Biochemist: What is the target, and where does the binder sit?

Structural biologist: The target is RaiA, a ribosome-associated translation inhibitor from Pseudomonadota. A 63-residue minibinder lies against two of its helices and the adjoining loops. Structures and binding effects alike are computed, not measured, and may be mistaken.

Biochemist: Here is the target: MQRPIQITFKDIPHSDAVETHIREKAAKLETFYPNIIGCHVTVELPHKHHHQGKQHNVRIDIKVPGSEIVVNRDKHEDIYVALRDAFDAAKRQVEEYGRKQRGDEASREKPATGGREPTED

And the starting binder: SLMLERKAKRRFDYYMDKYAGSVEFLDQLFDLYIQFIDGKISAREFLRLAKIVVDAHEREQAQ

Each trial edits the parent sequence, the best binder so far. What about Asp27 to Ser?

Structural biologist: Asp27, on binder helix 2, forms a salt bridge with target Lys28 but lies near the like-charged target Glu24. Computed binding hardly changes, so Asp stays. Serine hydrogen-bonds to Glu24, perhaps offsetting the lost bridge.

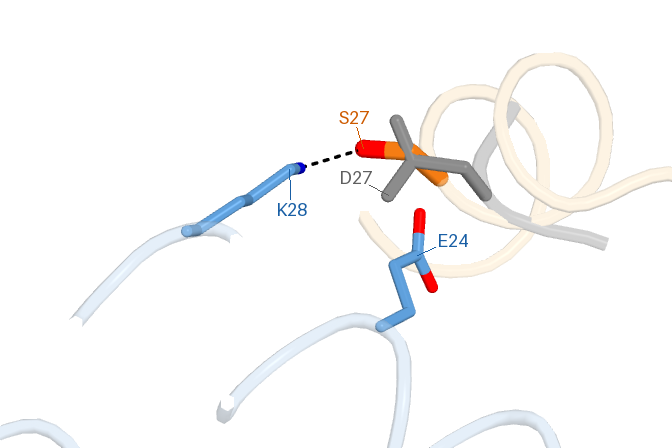
Asp27 to Ser, with the old side chain gray, the new one orange, and target Glu24 and Lys28 blue. Throughout, dashed lines are the polar contacts of just the one model drawn; the text counts only contacts that most of the models share.

Biochemist: And Val23 to Tyr?

Structural biologist: Val23, on helix 2, rests against target Glu24. The edit is computed to be unfavorable and is dropped. Tyrosine still meets Glu24, but its ring may be too bulky here.

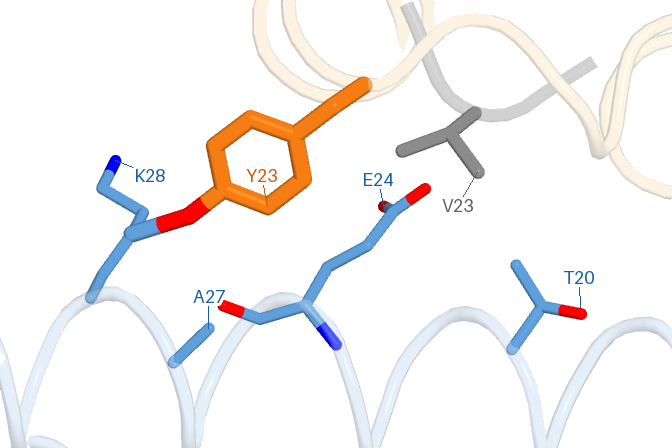
Val23 to Tyr, with target Thr20, Glu24, Ala27 and Lys28.

Biochemist: What does Ala20 to Thr do?

Structural biologist: Ala20, in a binder loop, touches target Asp16 and Ala17. Computed binding goes down, so Ala remains. The variant has no reliable placement; a branched side chain may crowd this close approach.

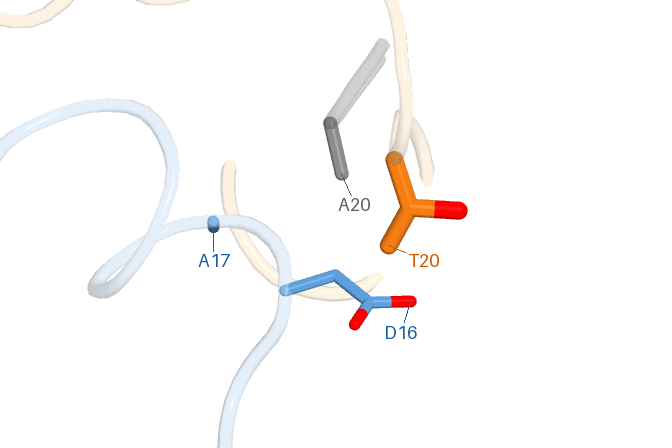
Ala20 to Thr, beside target Asp16 and Ala17.

Biochemist: How about Asp38 to Ser?

Structural biologist: Asp38, on helix 2, makes a salt bridge with target Arg84. The variant is far less likely to bind, by the model, and is discarded. Its contacts are uncertain, but neutral serine cannot supply that charge pairing, a likely cause.

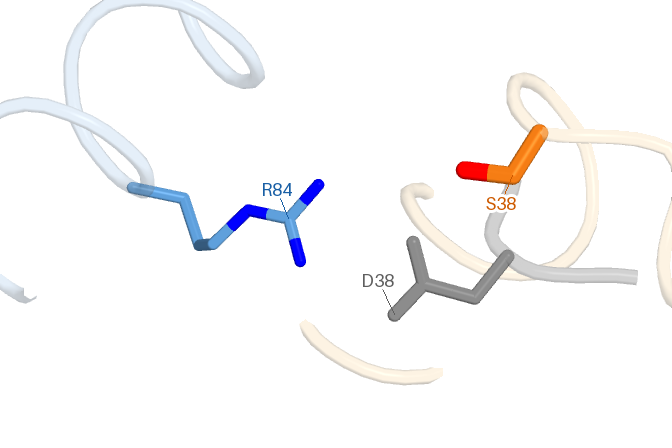
Asp38 to Ser, with target Arg84.

Biochemist: Suppose Asp13 to Phe comes with Ile34 to Met?

Structural biologist: Asp13, on helix 1, only grazes target Tyr80, while Ile34, on helix 2, leans on target Arg84. Together the edits are predicted to be advantageous, and both enter the parent sequence. Phe13 covers target Ile79 and Tyr80, and Met34 reaches Tyr80 as well as Arg84. More nonpolar packing around that ring probably helps, though neither edit can be credited alone.

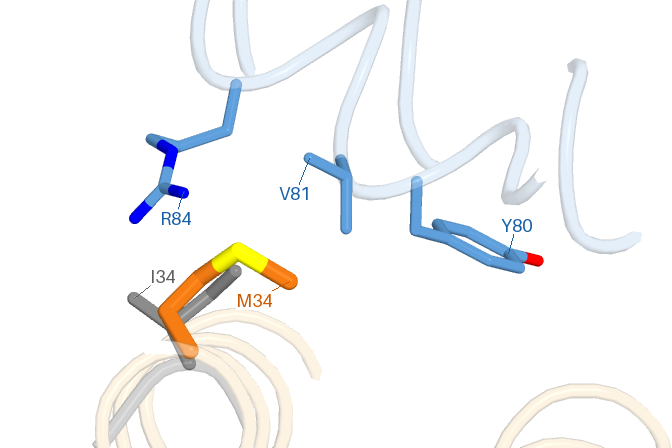
Ile34 to Met, with target Tyr80, Val81 and Arg84.

Biochemist: What happens with Asp38 to Glu?

Structural biologist: Asp38 still pairs with target Arg84. Computed binding goes down, and Asp is kept. Glutamate also forms the bridge, so the contacts don't explain the drop; its longer, more flexible chain may fit less well.

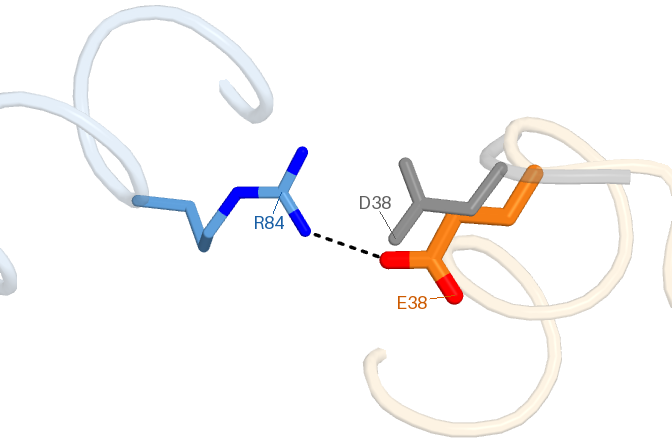
Asp38 to Glu, with target Arg84.

Biochemist: And Asp38 to Asn?

Structural biologist: This replaces the same partner of target Arg84. It is predicted to be severely damaging and is left out. No dependable arrangement emerges. Asparagine has nearly aspartate's shape, which suggests that the charge matters.

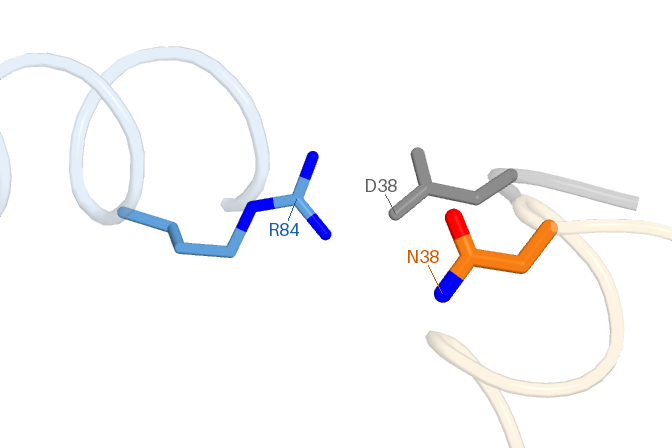
Asp38 to Asn, with target Arg84.

Biochemist: What of Asp17 to Glu plus Asp38 to Tyr?

Structural biologist: Asp17, on helix 1, brushes target Ser15 and Ala17, and Asp38 bridges to target Arg84. Computed binding goes down sharply, so neither edit is kept. The binder's placement is uncertain. Losing the bridge could suffice, but the effect of Glu17 cannot be separated.

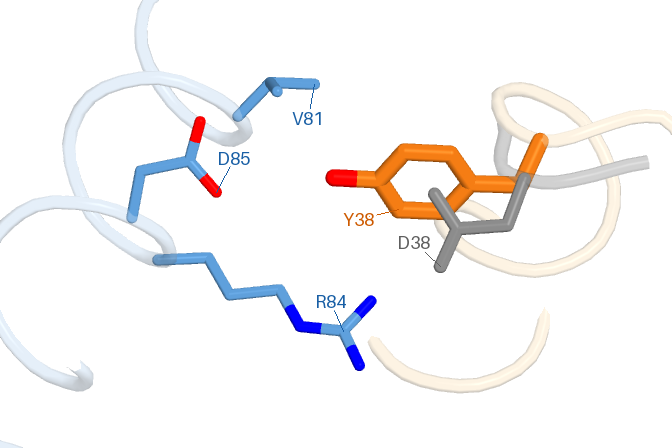
Asp38 to Tyr, with target Val81, Arg84 and Asp85.

Biochemist: How does Tyr33 to Gln fare?

Structural biologist: Tyr33, on helix 2, hydrogen-bonds to Asp78 in a target loop. The edit is computed to be strongly unfavorable, so Tyr stays. There is no trustworthy structure to inspect. Glutamine can donate hydrogen bonds too, but probably lacks the ring's reach and rigidity.

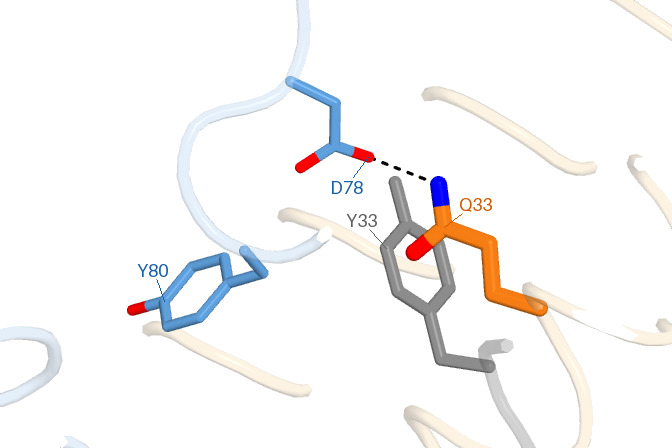
Tyr33 to Gln, with target Asp78 and Tyr80.

Biochemist: And Phe13 to Leu?

Structural biologist: Phe13 lies against target Ile79 and Tyr80. Leucine is predicted to be tolerated, without a gain, so the parent sequence keeps Phe. Leu13 retains just the Tyr80 contact, suggesting that a nonpolar side chain can serve here without being aromatic.

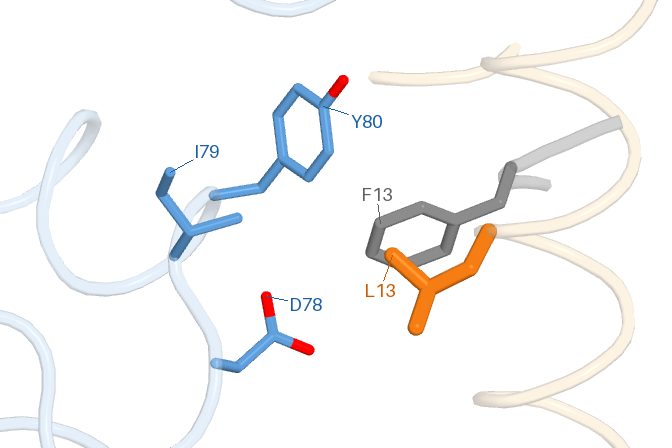
Phe13 to Leu, with target Asp78, Ile79 and Tyr80.

Biochemist: What about Phe12 to Ala with Leu32 to Ile?

Structural biologist: Phe12, on helix 1, presses against target Tyr80; Leu32, on helix 2, has no consistent target contact. By the model, this variant is much less likely to bind, and it is set aside. Its pose is unresolved. I suspect the missing ring, although the trial doesn't isolate that edit.

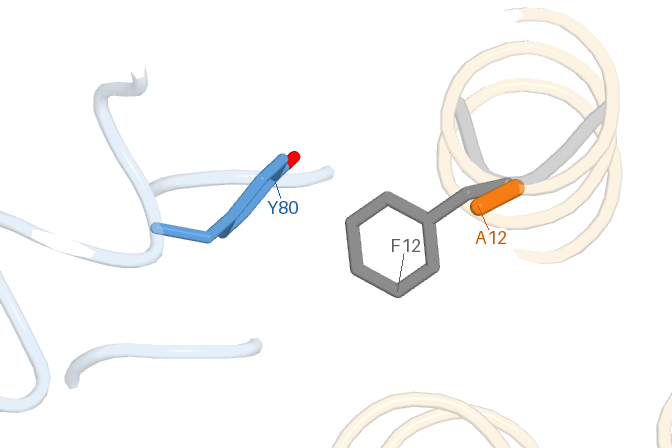
Phe12 to Ala, with target Tyr80.

Biochemist: What follows from Asp27 to Glu?

Structural biologist: Asp27 touches target Lys28 and pairs with its charge. Computed binding goes up, and Glu27 joins the parent sequence. It hydrogen-bonds to target His21 instead. The charge is unchanged, so the extra carbon probably helps by bringing a different partner within reach.

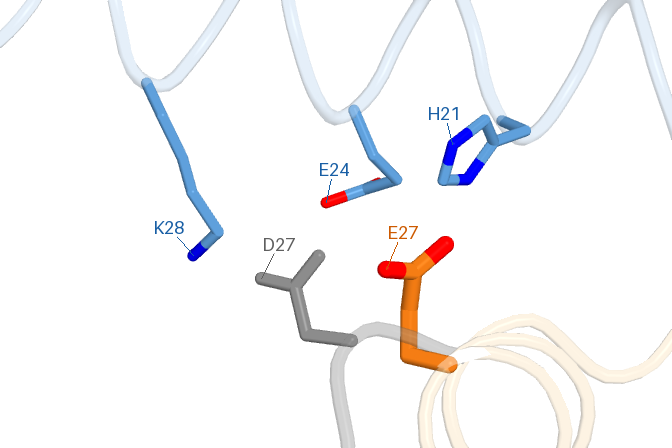
Asp27 to Glu, with target His21, Glu24 and Lys28.

Biochemist: And Lys9 to Leu?

Structural biologist: Lys9, on helix 1, makes only glancing contact with target Glu77. The edit is predicted to be highly damaging, so Lys remains. The variant cannot be placed reliably. So faint a contact explains little, but lysine may attract the target's acidic loop from a distance.

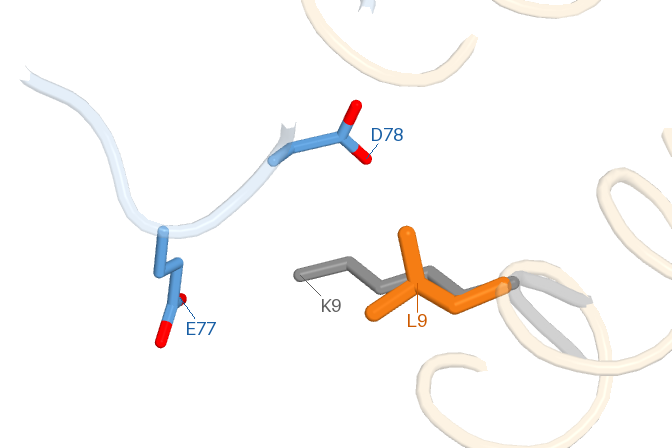
Lys9 to Leu, overlaid on the earlier design's pose, with target Glu77 and Asp78.

Biochemist: How about Phe12 to Trp?

Structural biologist: Phe12 sits against target Tyr80. Computed binding goes down steeply, and Phe is retained. Tryptophan still contacts Tyr80, but binder Phe13 loses target Ile79, while binder Phe30 picks up target Lys25. The larger ring seems to shift the surrounding interface.

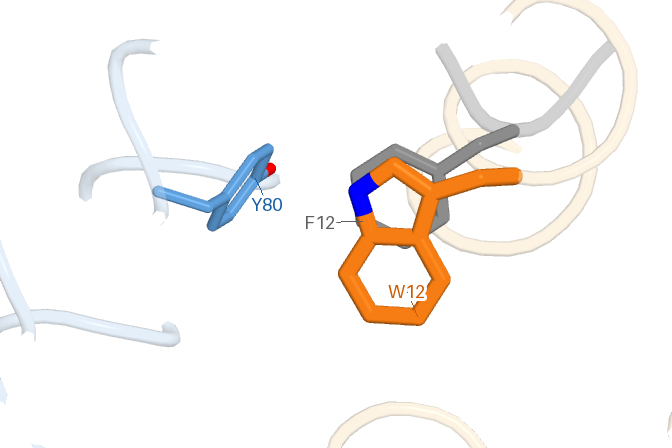
Phe12 to Trp, with target Tyr80.

Biochemist: What does Val23 to Ala do?

Structural biologist: In the current parent sequence, Val23 touches target Thr20 and Glu24. The edit is computed to be favorable and is carried forward. Ala23 keeps the Glu24 contact, and binder Ala20 gains a backbone hydrogen bond to target Thr20. Less bulk may let the binder settle closer, which also fits the tyrosine result.

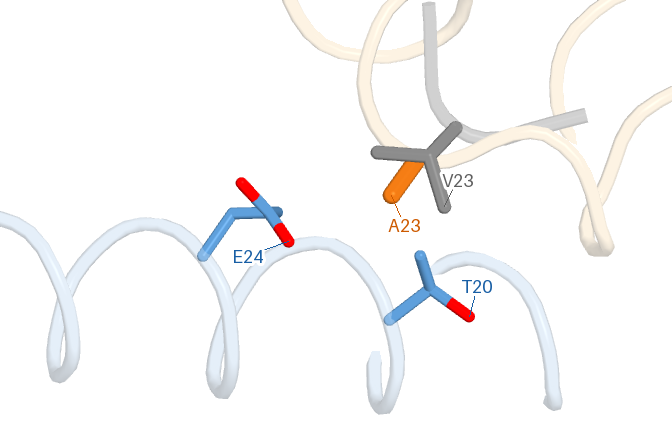
Val23 to Ala, with target Thr20 and Glu24.

Biochemist: And Phe13 to Tyr?

Structural biologist: Phe13 now spans target Asp78, Ile79 and Tyr80. The variant is about as likely to bind, by the model, so Phe stays. Tyrosine keeps those contacts and adds a hydrogen bond to Asp78, which may only repay the cost of taking both groups out of water.

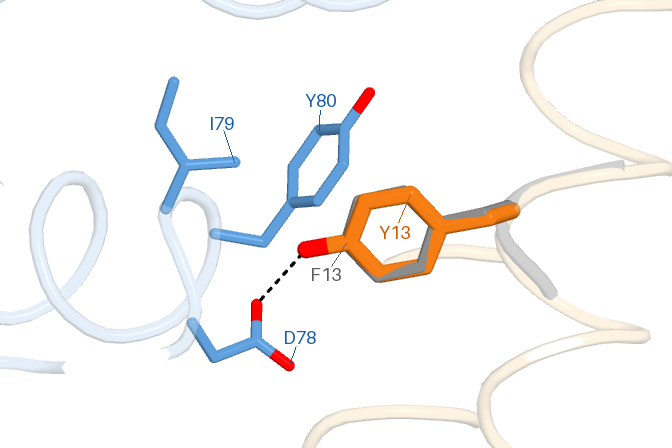
Phe13 to Tyr, with target Asp78, Ile79 and Tyr80.

Biochemist: What about Lys9 to Tyr?

Structural biologist: Lys9 skims target Glu77 and Asp78. The edit is computed to be very unfavorable and is not adopted. Tyrosine just brushes Asp78. Again the contacts say little, but both replacements remove a positive charge near two acids, pointing to electrostatic attraction.

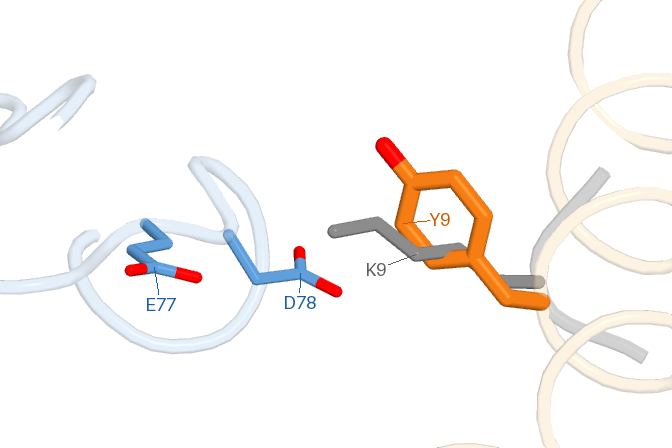
Lys9 to Tyr, with target Glu77 and Asp78.

Biochemist: And Met34 to Leu?

Structural biologist: Met34 lies across target Tyr80 and Arg84. Computed binding goes down a long way, so Met stays. Leucine keeps Arg84 but misses Tyr80, as the original isoleucine does. Methionine's longer, unbranched chain probably lets it reach both.

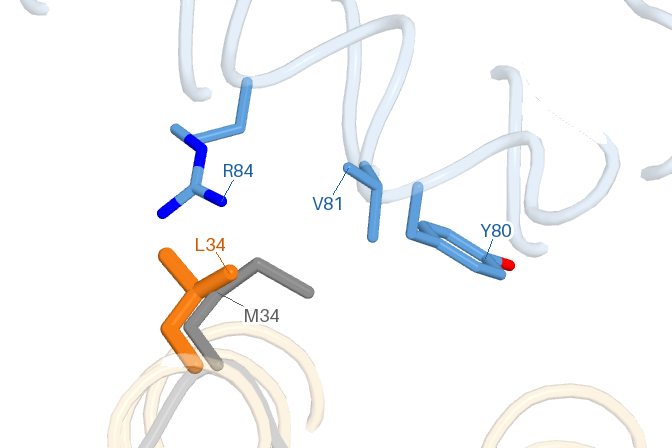
Met34 to Leu, with target Tyr80, Val81 and Arg84.

Biochemist: Which design comes out best overall?

Structural biologist: The one combining Asp13 to Phe, Val23 to Ala, Asp27 to Glu and Ile34 to Met. By the model, it is far more likely to bind than the starting binder, and its interface is predicted with confidence.

Its sequence is: SLMLERKAKRRFFYYMDKYAGSAEFLEQLFDLYMQFIDGKISAREFLRLAKIVVDAHEREQAQ

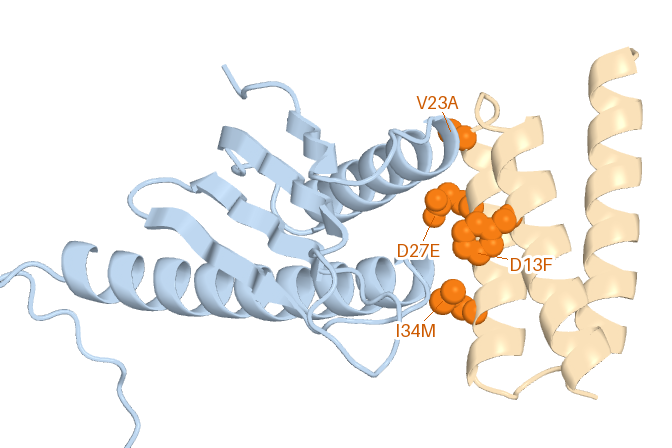
The final complex, with the target pale blue, the binder pale orange, and side chains that differ from the start as orange spheres.

Biochemist: So what does this target want from a binder?

Structural biologist: The predictions favor a nonpolar cluster around target Tyr80, with Phe at binder position 12, Met at 34, and Phe, Tyr or Leu at 13. Binder Met16 and Phe30 also line that ring, though no trial varies them. Around this cluster, they favor binder Asp38 paired with target Arg84, binder Tyr33 hydrogen-bonded to target Asp78, and binder Lys9 near the acidic loop. Along the other target helix, they prefer small alanines at binder positions 20 and 23, and Glu at 27 to reach target His21.

On the binder, they argue against neutralizing positions 9 or 38, lengthening Asp38, adding bulk at 12, 20 or 23, trading Tyr33 for glutamine, or putting leucine at 34.